Edits to an antibody Fv against a DUF115 domain-containing protein

The starting design was an antibody Fv that sat mainly across a helix near the N-terminus of its target, a DUF115 domain-containing protein from Actinomycetes. Structures and binding effects alike were computed rather than measured.

The target: MEVNDFYWYSRQITDQLAPKISPKYRPIVLASGGAGAWDLAIPILVGALSKEDVVITTAEKDALRELMEFRREPLTYLEQIRTSD

The starting design: VH: DVQLQESGPSLVKPSQTLSLTCSVTGDSVTSGFWSWIRKFPGNRLEYMGYVAEGGLIFYNPSLKSRISITRDTSKNQYYLDLNSVTTEDTATYYCANVPPFYWGQGTLVTVSA VL: DIVLTQSPATLSVTPGNSVSLSCRASQSVRNFLHWYQQKSHESPRLLIKFASTLASGIPSRFSGSGSGTDFTLSINSVETEDFGMYFCQQSFRKPVTFGGGTKLEIK

Predicted structure:
Amino acid sequence: MEVNDFYWYSRQITDQLAPKISPKYRPIVLASGGAGAWDLAIPILVGALSKEDVVITTAEKDALRELMEFRREPLTYLEQIRTSD
Amino acid sequence: DVQLQESGPSLVKPSQTLSLTCSVTGDSVTSGFWSWIRKFPGNRLEYMGYVAEGGLIFYNPSLKSRISITRDTSKNQYYLDLNSVTTEDTATYYCANVPPFYWGQGTLVTVSA
Amino acid sequence: DIVLTQSPATLSVTPGNSVSLSCRASQSVRNFLHWYQQKSHESPRLLIKFASTLASGIPSRFSGSGSGTDFTLSINSVETEDFGMYFCQQSFRKPVTFGGGTKLEIK
Repeated sequence: MEVNDFYWYSRQITDQLAPKISPKYRPIVLASGGAGAWDLAIPILVGALSKEDVVITTAEKDALRELMEFRREPLTYLEQIRTSD
Repeated sequence: DVQLQESGPSLVKPSQTLSLTCSVTGDSVTSGFWSWIRKFPGNRLEYMGYVAEGGLIFYNPSLKSRISITRDTSKNQYYLDLNSVTTEDTATYYCANVPPFYWGQGTLVTVSA
Repeated sequence: DIVLTQSPATLSVTPGNSVSLSCRASQSVRNFLHWYQQKSHESPRLLIKFASTLASGIPSRFSGSGSGTDFTLSINSVETEDFGMYFCQQSFRKPVTFGGGTKLEIK
């Protein structure tokens, strides 16, 4: 994964998943991403999905894992996210 | 709501450069991904490339060095230049954002002598 | 490049009946698969994003399913306004690629 790919996938997955998190976290994720700070937006999105017990698909979780691994972020919260499939 | 509108010539001669403009309203071209896509006669779609935040670019290898996509943030526009066109470049050209795409209205460009 | 193969190429249906359109990818695109409708002389309209999420303003008779390589667009109780071209598009790997389309026409 290249830096260009990181931005490409981060914007797509955030547009898909941000509507599923509450107003407590959604503005922060969207503002970070809108400013181009995807290295901040993605960990915040993952944390919000985990803390709010949001169910996502295995494909969505795998996409987030790839982004988190590219940034060398801990996967602790990500692995707690339940999948619907 | 973001709106995209293509403009430019409808007829270009072979060997010339095809130049198109996309005017964007409702969002800023300084961030995000700004794409060009074309639809050939017979309904085949081809993704051409993008210009994006940070000046990042991507060009479909099928277009090699013929393509250039640029932006002007002061006008909130981005541009397609396709060099050395042939009749095979006859298509409807669309501007679009990051996938999943929201599309402009499209502009038919005919390449003919 | 990831090839998307749509079938059938043409689908004739009587209004009120239900149909399913297929899109198959040459390699996994996970859920980065989107469906568009395009009527004559119009720009493409997003119907389904990320395999199964209905786009804003799209009637609930449209639905999408699948992941990986096999995807389906379903239309329950086709209406006369639904006739036109349908195509899938993947955004998992660059370059973005499109299916060849399915023409939905009145029987």

Numbering runs sequentially along each chain, and binder residues are marked VH or VL. At the centre, target W8 was surrounded by side chains from both domains. VH reached toward target N4, Y7 and R11, while VL met target Y9, Q12 and Q16 and formed salt bridges with target D5 and E66. This was the first baseline, meaning the best design so far.

Mutant 1. With VL H34Q in place, predicted binding was about the same as for the baseline. The CDR-L1 histidine had only grazed target Q12, and glutamine found no lasting contact. A hydrogen bond from VL R93 to target Y9 also disappeared, apparently at little cost. The edit was not kept.

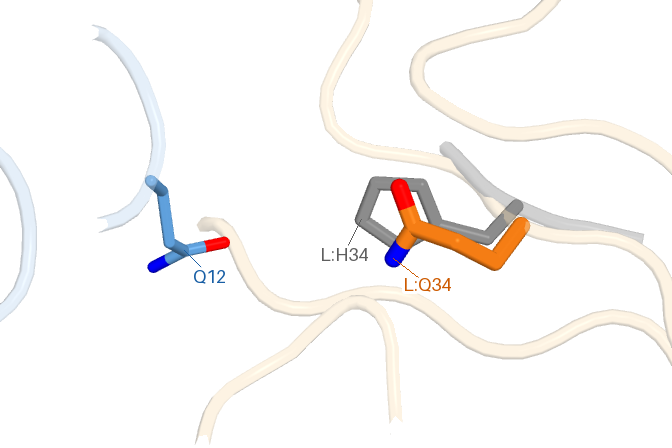
VL H34Q is shown near target Q12, with the old side chain in gray, the new in orange and the target in blue. The close-ups each come from a single predicted structure, whose polar contacts are dashed; some don't hold up in repeat predictions, and the text doesn't count them.

Mutant 2. The VL F32I variant showed reduced predicted binding and was dropped. This CDR-L1 ring had rested against target Q12 and A63. The mutant could not be placed reliably on the target, so we can only infer that a flat ring suited that surface better than a smaller, branched side chain.

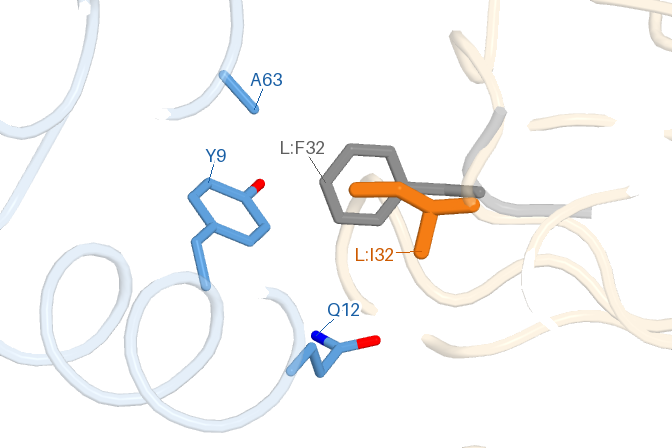
VL F32I is shown with target Y9, Q12 and A63.

Mutant 3. VH L56A looked, in the prediction, like neither a better nor a worse binder than the baseline. The CDR-H2 leucine had lain against target N4 and Y7. Alanine merely brushed target N4, which also lost its hydrogen bond to VH Y50. Those contacts seemed dispensable, but the baseline kept its leucine.

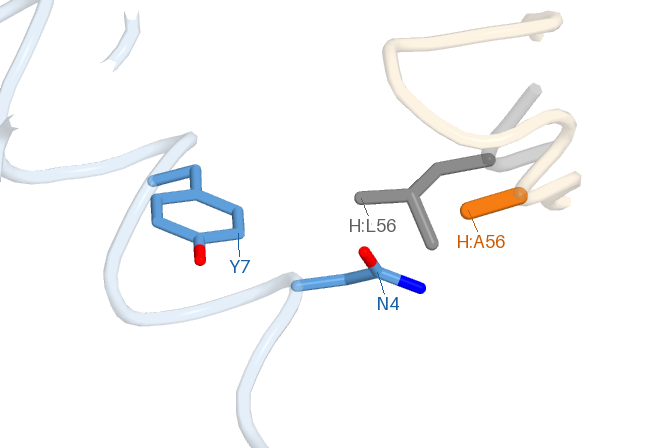
VH L56A is shown with target N4 and Y7.

Mutant 4. In terms of predicted binding, VH F33D was a large step backward. The CDR-H1 phenylalanine had nestled against target Y7, W8 and R11, and no dependable complex emerged with aspartate. Despite the nearby arginine, a small charged group probably could not replace the ring's broad nonpolar surface. The baseline stood.

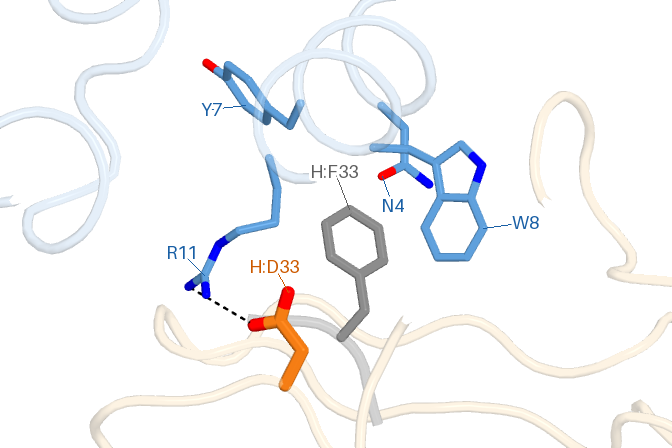
VH F33D is shown with target N4, Y7, W8 and R11.

Mutant 5. As a result of VL N31R + VL S91V, much predicted affinity was lost, and both were discarded. The CDR-L1 asparagine had touched target A59. The CDR-L3 serine had hydrogen-bonded to target W8 and Q12 through its backbone, and to the latter through its side chain too. Valine lacks that hydroxyl and arginine adds bulk, but the mutant's placement was uncertain, and neither edit could be blamed alone.

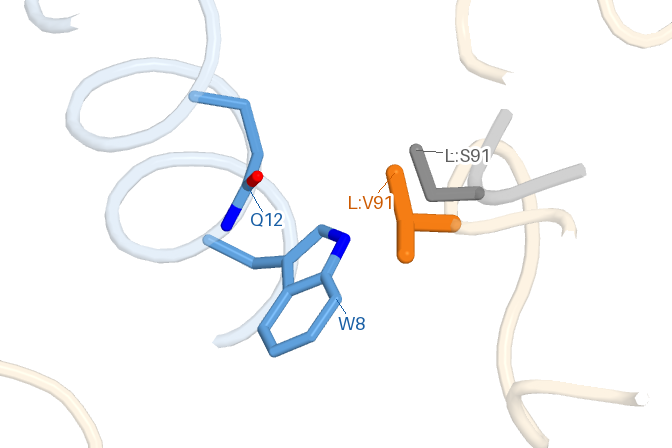
VL S91V is shown with target W8 and Q12.

Mutant 6. With VL F50M in place, computed binding was about level with the baseline. The CDR-L2 ring had covered target Q12 and Q16, whereas methionine reached only the latter. A flexible, nonpolar side chain seemed an adequate substitute, though it was not adopted.

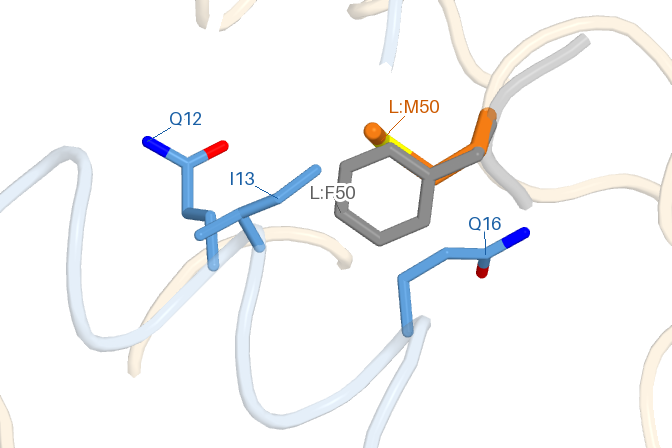
VL F50M is shown with target Q12, I13 and Q16.

Mutant 7. The VH Y50N + VL F50T variant showed weaker predicted binding and was set aside. The CDR-H2 tyrosine had hydrogen-bonded to target N4 and pressed against target N4 and W8, but asparagine held no steady contact. In VL, threonine retained target Q16 and lost target Q12. Removing either ring might have contributed.

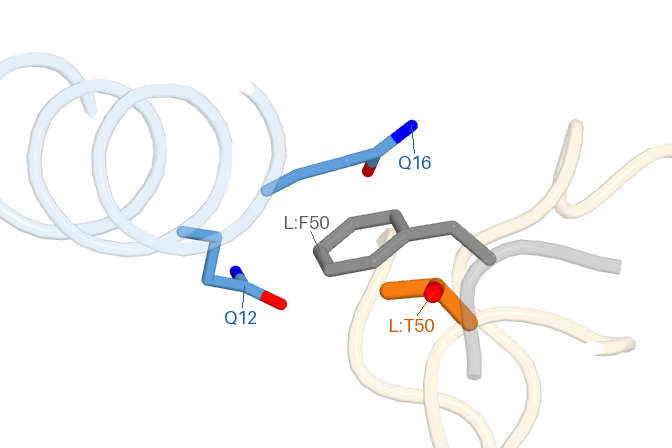
VL F50T is shown with target Q12 and Q16.

Mutant 8. VH G32D looked like a better binder in the prediction and became the baseline. The CDR-H1 glycine had scarcely reached target R11. Aspartate lay against that arginine and formed a salt bridge, while VH E53 lost its own bridge to it. The new position probably presented a negative charge more favorably.

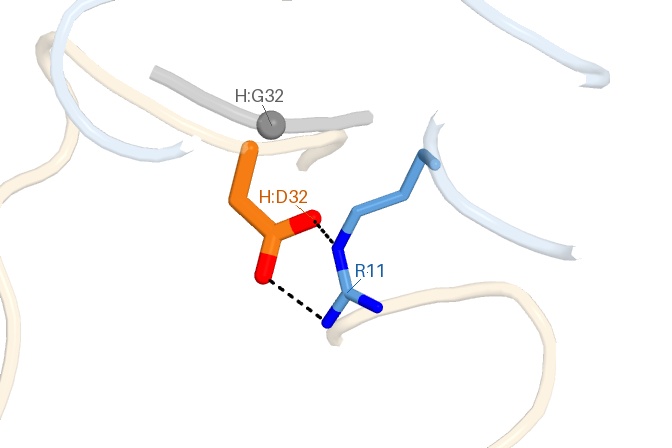
VH G32D is shown with target R11.

Mutant 9. For predicted binding, VL F50V was a major setback and was rejected. In this baseline, the phenylalanine spanned target Q12, D15 and Q16. Valine yielded no trustworthy arrangement of the complex. Being short and branched at the beta carbon, it may have lacked the reach to cover that stretch of helix.

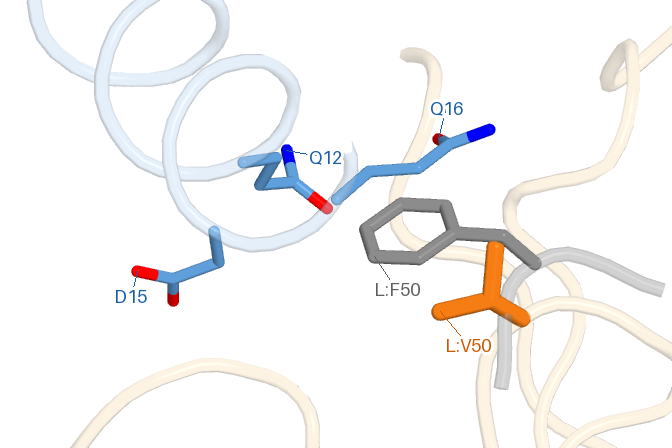
VL F50V is shown with target Q12, D15 and Q16.

Mutant 10. As a result of VL F50I, predicted affinity fell sharply, so phenylalanine stayed. The ring over target Q12, D15 and Q16 was gone, and again the complex was uncertain. Since the similarly sized methionine had been tolerated on the earlier baseline, shape probably mattered: threonine, valine and isoleucine all branch next to the backbone.

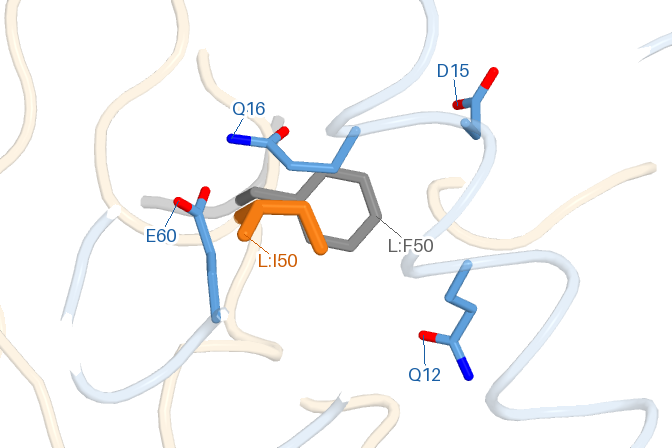
VL F50I is shown with target Q12, D15, Q16 and E60.

Mutant 11. With VH V98G in place, predicted binding was stronger, and the edit joined the baseline. This CDR-H3 valine had originally leaned on target W8 and R11, but by now had no consistent contact. Glycine only skimmed those residues, so the contacts did not explain the gain. Perhaps the loop benefited from extra room or backbone freedom.

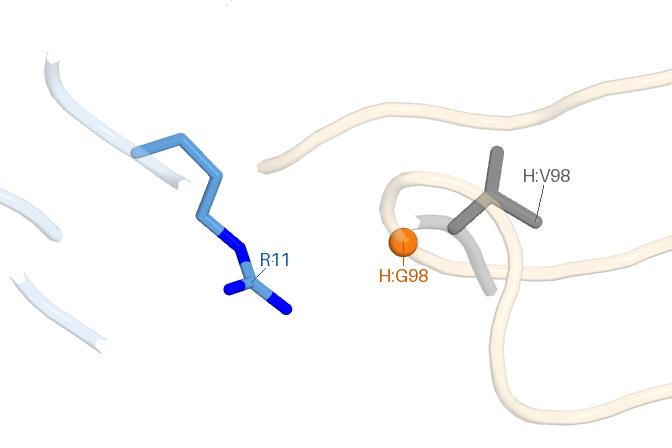
VH V98G is shown with target R11.

Mutant 12. The VH E53D + VL F32Y variant showed improved predicted binding, and both edits were carried forward. The CDR-H2 glutamate had rested on target Y7 and G36, hydrogen-bonding to the latter's backbone. The shorter aspartate only brushed target G34, A35 and G36, while VH S31 gained contact with target G34. In VL, tyrosine kept the ring's contact with target Q12 but not target Y9. These contacts did not reveal which edit helped.

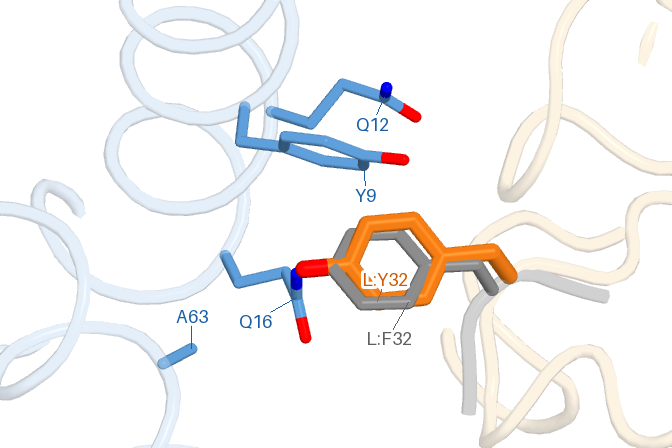
VL F32Y is shown with target Y9, Q12, Q16 and A63.

Mutant 13. VH D53E looked about as good a binder as the baseline in the prediction, so aspartate stayed. Glutamate replaced its glancing contacts with firmer ones to target Y7 and G36, while VH S31 let go of target G34. Because this reversal made little difference, the preceding gain probably came from VL F32Y, although no new hydrogen bond from the tyrosine accounted for it.

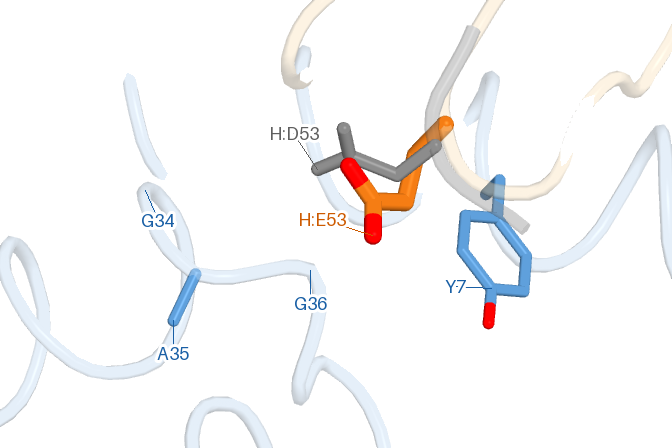
VH D53E is shown with target Y7, G34, A35 and G36.

Mutant 14. In terms of computed binding, VL Y32F + VL F92L was a step backward, and neither was kept. Either ring at VL 32 met target Q12. In CDR-L3, phenylalanine had lain against target Y9 and made a backbone hydrogen bond to it, whereas leucine just grazed target W8 and Y9. The looser fit, the missing tyrosine hydroxyl, or both could have been responsible.

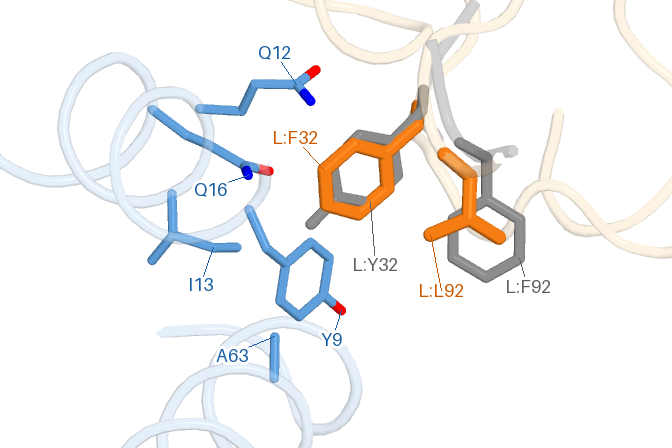
VL Y32F + VL F92L is shown with target Y9, Q12, I13, Q16 and A63.

Mutant 15. As a result of VH L56F + VL K49L, predicted affinity was lost, and the baseline stood. The CDR-H2 phenylalanine added target V3 to leucine's contacts with target N4 and Y7, but VH Y50 stopped pressing against target N4. Replacing the VL framework lysine removed a salt bridge to target D15 and left no steady contact. That lost charge pair was a plausible cause, though the edits were not separated.

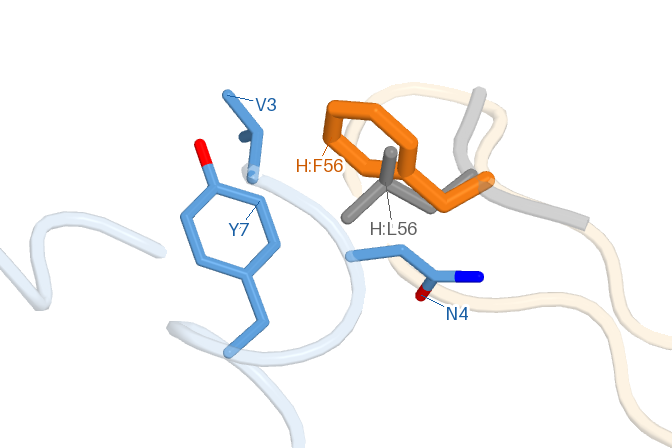
VH L56F is shown with target V3, N4 and Y7.

The best design was therefore mutant 12, carrying VH G32D + VH E53D + VH V98G + VL F32Y. Its interface was modelled with confidence, and it was predicted to bind far better than the start.

The final design: VH: DVQLQESGPSLVKPSQTLSLTCSVTGDSVTSDFWSWIRKFPGNRLEYMGYVADGGLIFYNPSLKSRISITRDTSKNQYYLDLNSVTTEDTATYYCANGPPFYWGQGTLVTVSA VL: DIVLTQSPATLSVTPGNSVSLSCRASQSVRNYLHWYQQKSHESPRLLIKFASTLASGIPSRFSGSGSGTDFTLSINSVETEDFGMYFCQQSFRKPVTFGGGTKLEIK

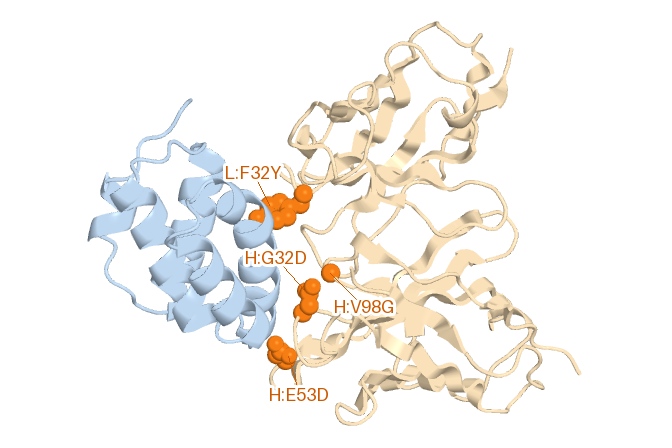
The whole final complex is shown with the target in pale blue, the binder in pale orange and the side chains that differ from the start as orange spheres.

So what did this target want? The predictions favored rings along its helix: VH F33 against target Y7, W8 and R11, an aromatic residue, probably best tyrosine, at VL 32 against target Q12, and VL F50 over target Q12, D15 and Q16, with methionine tolerated there. They also favored aspartate at VH 32 opposite target R11, and glycine at VH 98.

Paired edits gave more tentative support for keeping the rings of VH Y50 and VL F92, the small, hydrogen-bonding VL S91, and the positive VL K49 opposite target D15. VH 53 accepted either acid, VH 56 alanine, and VL 34 glutamine. The predictions argued against isoleucine at VL 32 and, more strongly, against aspartate at VH 33, beta-branched side chains at VL 50, and the pair VL N31R + VL S91V.